Side-chain changes in a nanobody against a glucose-specific EIIA component

A methionine on a surface loop lay at the heart of the modelled nanobody site on the PTS system glucose-specific EIIA component, a bacterial protein involved in sugar uptake. However believable they seem, the structures and binding effects described here were all computed, and none was measured.

Target sequence: MFKKLFGKGEEAAKTIEIKAPISGRYIELSDIPDPVFAQEMMGKGFGIEPTEGTVVAPIDGEIVNVFPTKHAIGLKAANGLELLLHIGLETVAMNGEGFTTHVKAGDRVTTGDKLLEFDIELIKQKAASTISPVIITNSDVIDNFEVIQNGNLQKGATTVLKIDVN

Starting nanobody: QLQLVESGGGLVQAGGSLRLSCTASGSTYMMGWFRQGPGKEREFVASIMGETGGLYYADSVKGRFTISRDNAKNTLYLQMNSLKSEDTAVYYCAAVTSLESNKLKIHWGKGTRVTVSS

Modelled complex:
């Protein structure tokens, strides 16, 4: 009788909110200046033009991987939604310079936990753009995709997307 | 250089089905299909990640098209059901080989034509 609904994910909620992982300006996915992202091949999402160099978890979940060059992090939510946070564009060529990670694959995170720091000015000098894609890499699970707020985003606080999964 | 070779295009009546194939000459991080209809820009159709199998479909094809791959053969498939005249296009296989590349690049096949007659 006191069986709580902690099964899965305890609530295995069909709806998840995606908080801004970086403070900055919202960029429409199609406006990201990299066709791999802008043409939606990687999935639905959005971009952020950062105003500061701290990345926080946009969801509760698990770190799936941190790329060797530190420029990207994969996360997975309890309901199975998978996110890629890709910092800047063409930043793999920086070979980790200007990036500091605070997590590793397998770590559990809660929305707002610090994941990574990056040097905005160094990215401007050495890479193509500071615009950072946030991509749902298994977008087929999306039943409804809603942008809640665009414009100016505050990391860990602004709800950018509300996603219903099927 | 990665080579992508498509096959399976043809003429089909509305409501019909076709299956496209694309063979890649090497490993890929992600593969997908784009299409370009008469007088239109190339548009995304569907994609699948190599290791995880993560899927994504454009809204216009969701529920009618199924993307799949055979990793042992480096072969991508697109099962297209309930075809509509709007699906008439040249279909292009596309691939991204790695997110570790200095510059991300979509590698393109030469395309296979699909014509849906009413």
């Amino acid at each position: 009788m006191f069986k709580k609904l902690f099964g899965k994910g305890e609530e295995a909620a069909k709806t998840i909110e995606i908080k801004a992982p970086i403070s900055g300006r919202y960029i429409e996915l199609s406006d990201i200046p990299d066709p791999v992202f802008a043409q939606e091949m990687m999935g639905k999402g959005f971009g952020i033009e950062p105003t500061e160099g701290t990345v926080v978890a946009p969801i509760d979940g698990e770190i799936v991987n941190v790329f060797p060059t530190k420029h990207a992090i994969g996360l997975k939510a309890a309901n199975g939604l998978e996110l890629l946070l890709h910092i800047g564009l063409e930043t793999v060529a920086m070979n980790g310079e200007g990036f500091t990670t605070h997590v590793k694959a397998g770590d559990r995170v809660t929305t707002g936990d610090k994941l990574l720091e990056f040097d905005i000015e160094l990215i401007k000098q050495k890479a193509a753009s500071t615009i950072s894609p946030v991509i749902i890499t298994n977008s087929d699970v999306i039943d409804n995709f809603e942008v809640i707020q665009n414009g100016n985003l505050q990391k860990g606080a602004t709800t950018v997307l509300k996603i219903d999964v099927n | 250089q990665l080579q992508l070779v498509e096959s399976g295009g043809g003429l089909v009546q509305a409501g019909g089905s076709l299956r496209l194939s694309c063979t890649a000459s090497g490993s890929t991080y992600m593969m997908g299909w784009f299409r370009q209809g008469p007088g239109k820009e190339r548009e995304f159709v569907a994609s699948i990640m190599g290791e995880t199998g993560g899927l994504y479909y454009a809204d216009s094809v969701k529920g009618r098209f199924t993307i799949s791959r055979d990793n042992a053969k480096n072969t991508l498939y697109l099962q297209m059901n309930s075809l509509k005249s709007e699906d008439t296009a040249v279909y292009y296989c596309a691939a991204v080989t790695s997110l570790e590349s200095n510059k991300l690049k979509i590698h393109w096949g030469k395309g296979t034509r699909v014509t849906v007659s009413s």

Residues are numbered sequentially along each chain, not by an antibody scheme. In the starting model, that methionine, target M41, was surrounded by nanobody M30, F34, F44, A94, V96 and I106. The nanobody's third binding loop, CDR3, covered target V36, F37 and F67, while the stretch following CDR2 met a more polar area around target E40 and D140. Each mutation was made in the working design, the best variant up to that point, and judged against it.

L55T, at the end of CDR2, was predicted to leave binding about the same. Leucine had rested against target D140 and formed a backbone-to-backbone hydrogen bond with it. Threonine kept that bond and added another to D140, but the leucine's packing disappeared, as did that of nanobody M49 against target T137. Gains and losses may have cancelled, and L55 stayed.

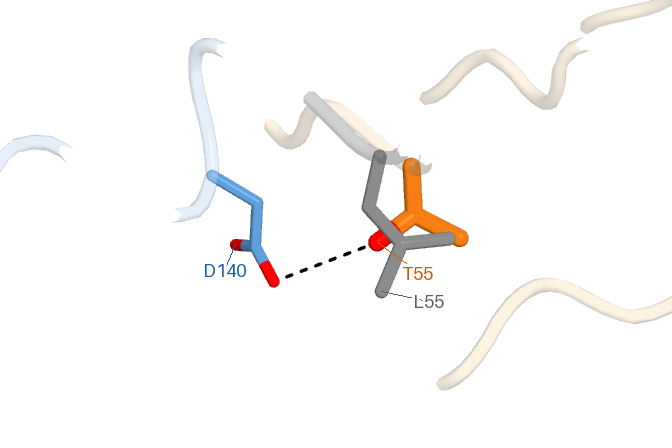
L55T beside target D140, with the old side chain in gray, the new one in orange and the target in blue. These views use one predicted model apiece and draw its polar contacts as dashes; the text goes by what most predictions agree on, which may be fewer bonds.

Next door, Y56L was predicted to weaken binding. Tyrosine had hydrogen-bonded to target E40 and lain against E40, G43, K44 and S139. The leucine variant could not be placed reliably on the target, so its contacts were unknown, though losing both the ring and the hydroxyl was a plausible cause.

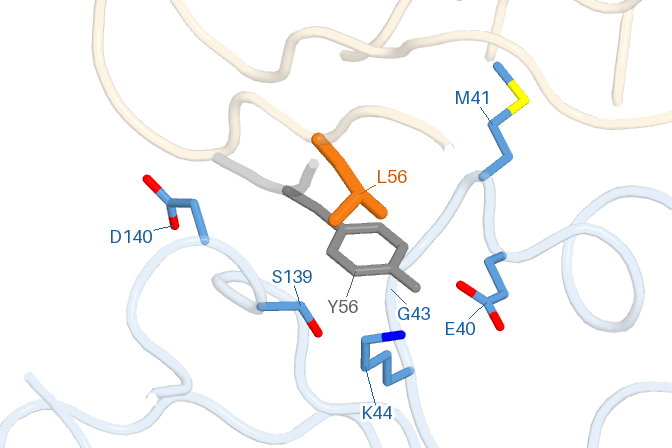
Y56L among target E40, M41, G43, K44, S139 and D140.

Weaker binding was predicted for G32E, in the strand after CDR1. Glycine had only grazed target M41, and the variant gave no trustworthy model of the complex. A long, charged side chain probably fitted poorly so close to the hydrophobic methionine, and glycine was retained.

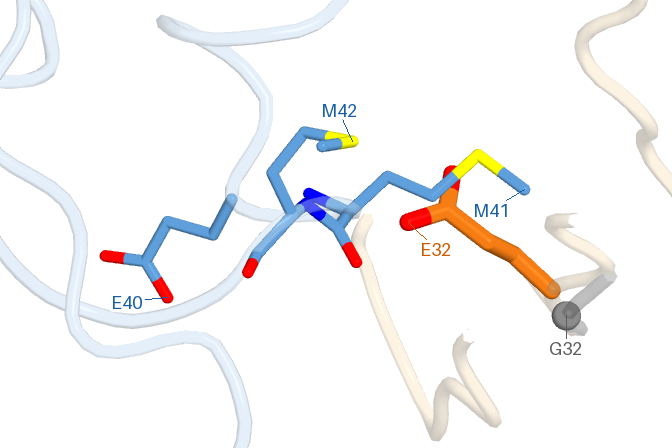
G32E laid onto the earlier design's pose, near target E40, M41 and M42.

N102P, in CDR3, was predicted to strengthen binding and entered the working design. Asparagine had leaned on target A93, whereas proline only brushed E90, V92 and A93. Added contact therefore did not explain the gain. Proline restricts the backbone and may have steadied a suitable loop shape.

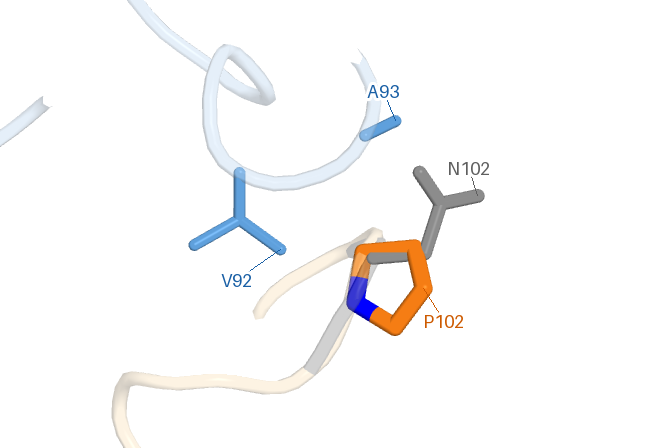
N102P next to target V92 and A93.

At the adjacent position, K103Y weakened predicted binding. Lysine had lain against target E90, while tyrosine made only glancing contact with E90 and V92. Nanobody L99 also lost contact with target M42, although it gained packing with L84 and a backbone hydrogen bond to H71. A flexible, positive side chain may have better suited the acidic E90.

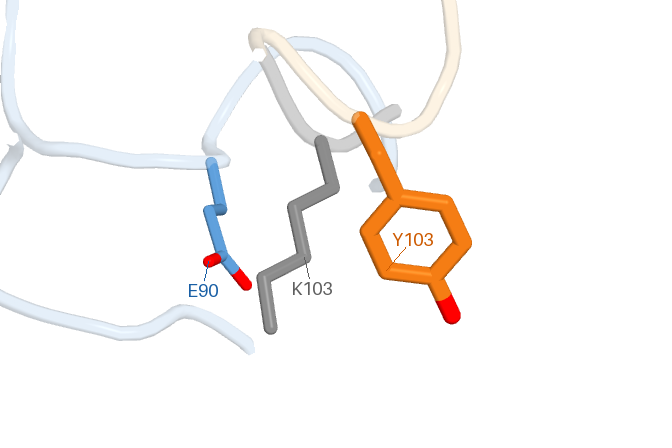
K103Y alongside target E90.

K105Y, further along CDR3, made little difference to predicted binding and was set aside. Both side chains merely skimmed target V36, so the ring apparently found little surface to cover. The hydrogen bond from the nanobody L99 backbone to target H71 appeared here too, without evident benefit.

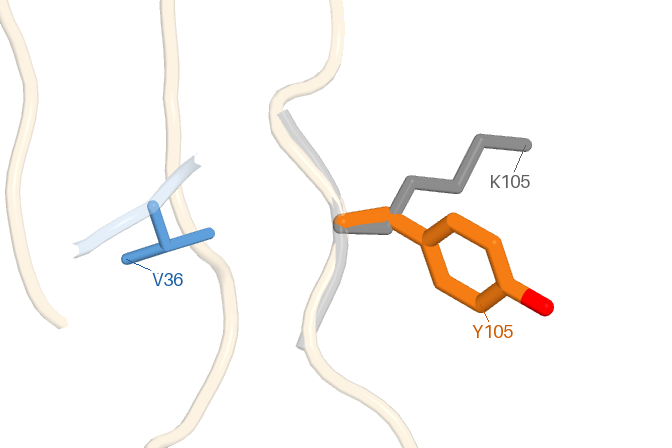
K105Y near target V36.

The CDR2 mutation G50W was predicted to strengthen binding and was carried forward. Neither glycine nor tryptophan made a lasting contact with the target. Elsewhere, nanobody L99 gained its bond to target H71 and packing with L84, but both had also accompanied K103Y. The benefit may have been indirect, perhaps through the shape of CDR2.

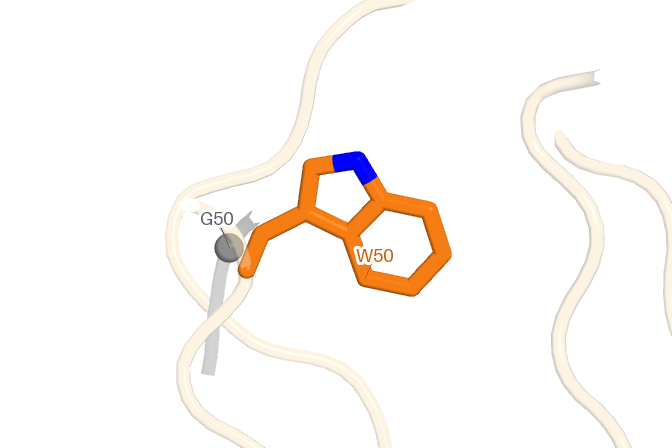
G50W, with no target residue close enough to be drawn.

With Y56R, binding was predicted to weaken. Arginine kept the tyrosine's packing with target E40, G43 and S139, though not K44. It also formed a salt bridge with E40 and hydrogen bonds to S139 and the E40 backbone. However, nanobody F44 lost contact with target M41, and nanobody S47 lost its hydrogen bond to the M41 backbone. The new polar links apparently could not make up for those losses.

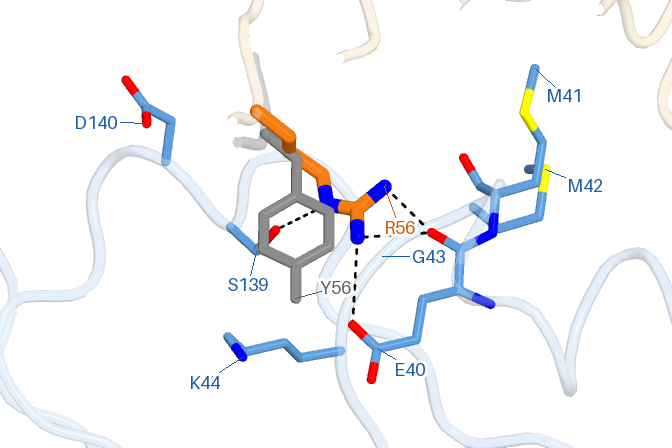
Y56R with target E40 through K44, S139 and D140.

S47T, just before CDR2, was also expected to weaken binding. Like serine, threonine touched target M41 and hydrogen-bonded to its backbone. Yet nanobody F44 came away from M41, and the salt bridge between nanobody K62 and target D140 vanished. The extra methyl group may have crowded a closely fitted spot.

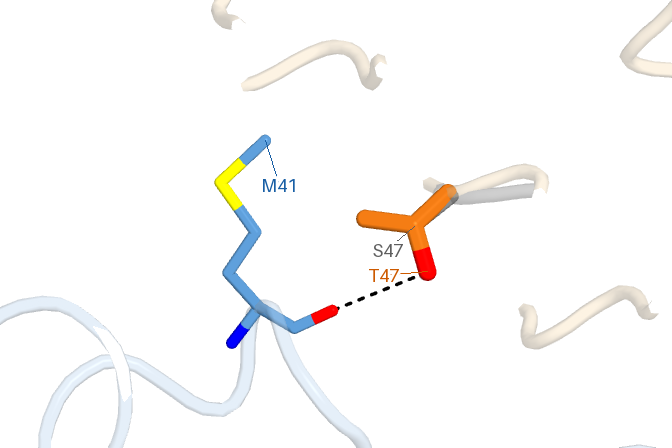
S47T beside target M41.

T97A, early in CDR3, strengthened predicted binding and joined the working design. Neither residue consistently reached the target, and the only contact change was that nanobody F34 no longer met target Q39. The contacts left this gain unexplained.

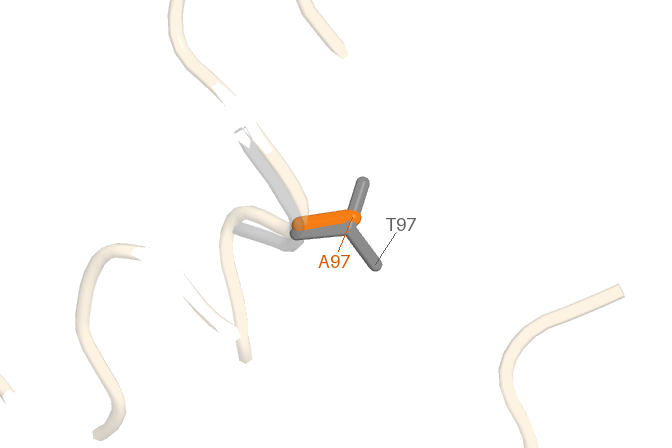
T97A, with no target residue near enough to show.

G54W, in CDR2, was predicted to weaken binding. Glycine had scarcely met target E82, T137 and N138, whereas tryptophan settled against E82 and N138, and nanobody F34 regained target Q39. Meanwhile, backbone hydrogen bonds from nanobody L55 to target S139 and from nanobody L99 to target H71 were lost. Making room for the ring may have displaced the backbone.

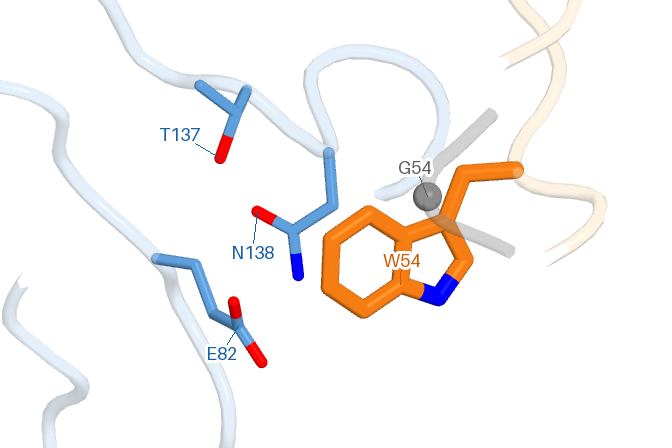
G54W among target E82, T137 and N138.

Stronger binding was predicted for A94V, at the base of CDR3, and the mutation was kept. Alanine and valine both contacted target M41, but the larger hydrophobic side chain probably filled the space beside it more completely. Nanobody I106 also picked up a contact with target P35.

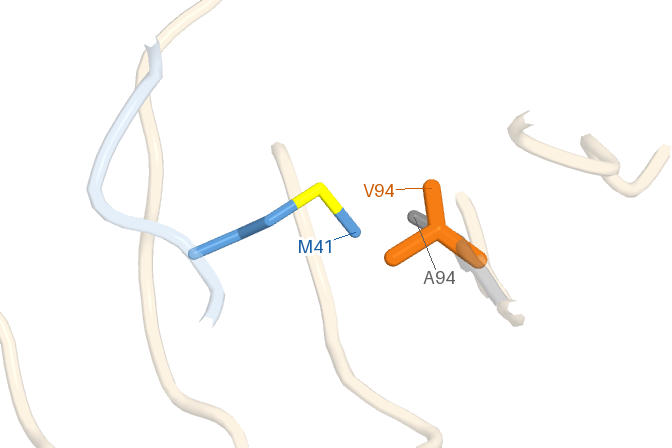
A94V next to target M41.

S101F, in the middle of CDR3, left predicted binding essentially unchanged. Phenylalanine, like serine, only brushed target V92. Neighboring nanobody P102 now rested against V92, apparently to little effect, and the working design kept its serine.

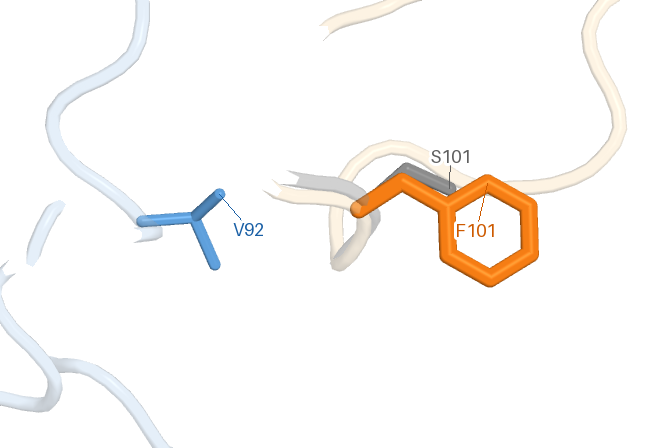
S101F near target V92.

M30A, in CDR1, was predicted to strengthen binding and was adopted. The nanobody's methionine had pressed against target M41, whereas alanine only grazed M41 and M42. Nanobody S47 and V96 now packed against M41 and nanobody F34 regained target Q39, although nanobody I106 lost target P35. Removing bulk may have let the target loop settle better among the surrounding side chains.

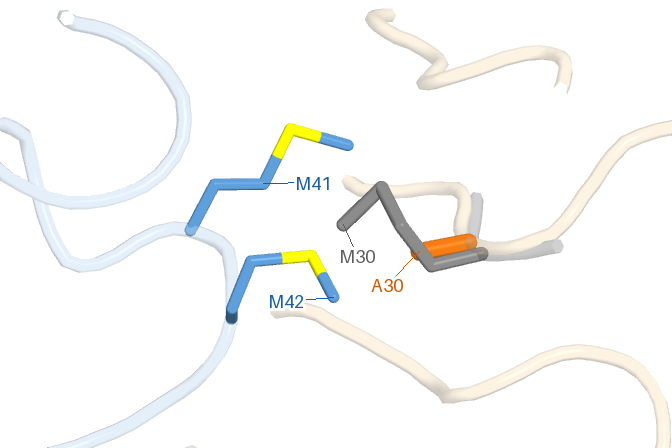
M30A beside target M41 and M42.

The CDR3 mutation E100F was predicted to weaken binding greatly. Glutamate had lain against target F67 and P68, and phenylalanine kept both contacts while also reaching V92. The contacts did not account for so large a loss. Glutamate's charge or flexibility may have mattered, and it remained in place.

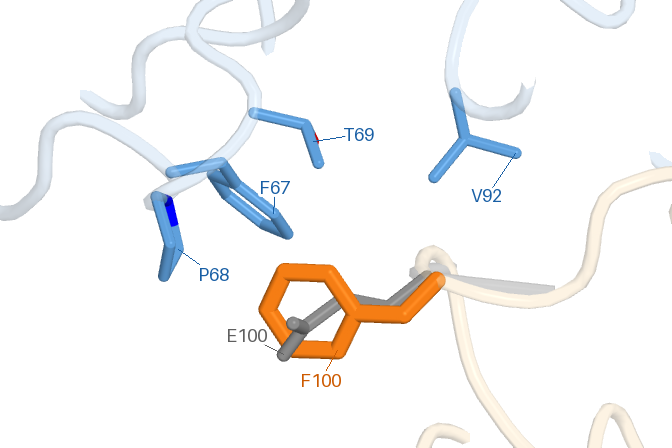
E100F with target F67, P68, T69 and V92.

The best design overall carried M30A+G50W+A94V+T97A+N102P. It was predicted to bind far more strongly than the starting nanobody, and its interface was modelled with confidence.

Its sequence: QLQLVESGGGLVQAGGSLRLSCTASGSTYAMGWFRQGPGKEREFVASIMWETGGLYYADSVKGRFTISRDNAKNTLYLQMNSLKSEDTAVYYCVAVASLESPKLKIHWGKGTRVTVSS

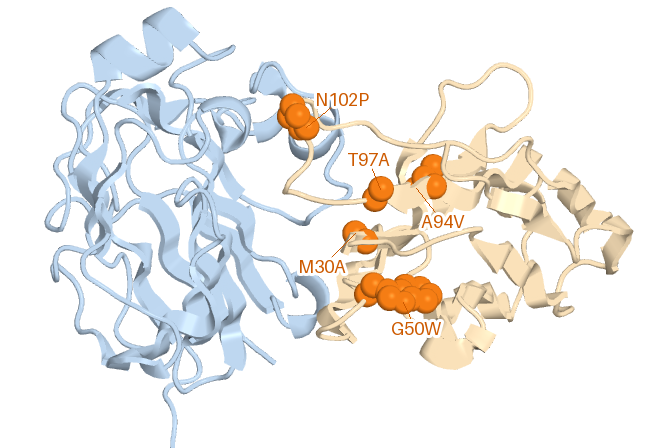
The whole final complex, with the target in pale blue, the nanobody in pale orange and the side chains that differ from the start as orange spheres.

Taken together, the predictions favored a snug, uncrowded hydrophobic cradle for target M41, built from nanobody F44, V94, V96 and I106. Small residues suited nearby positions 30, 32 and 47, with S47 bonding to the methionine's backbone. Nanobody Y29, M49 and L99 covered target M42, and nanobody L99 and L104 extended the hydrophobic surface to target F67, L84, V36 and F37. On the polar side, the favored nanobody had tyrosine at 56 against target E40, backbone hydrogen bonds from position 55 to target S139 and D140, and lysine at 62 paired with D140.

The predictions also favored nanobody W50, A97 and P102, despite their having little or no target contact, and supported keeping E100 and K103. They argued against glutamate at 32, threonine at 47, leucine or arginine at 56, and the aromatic replacements tried at 54, 103 and especially 100.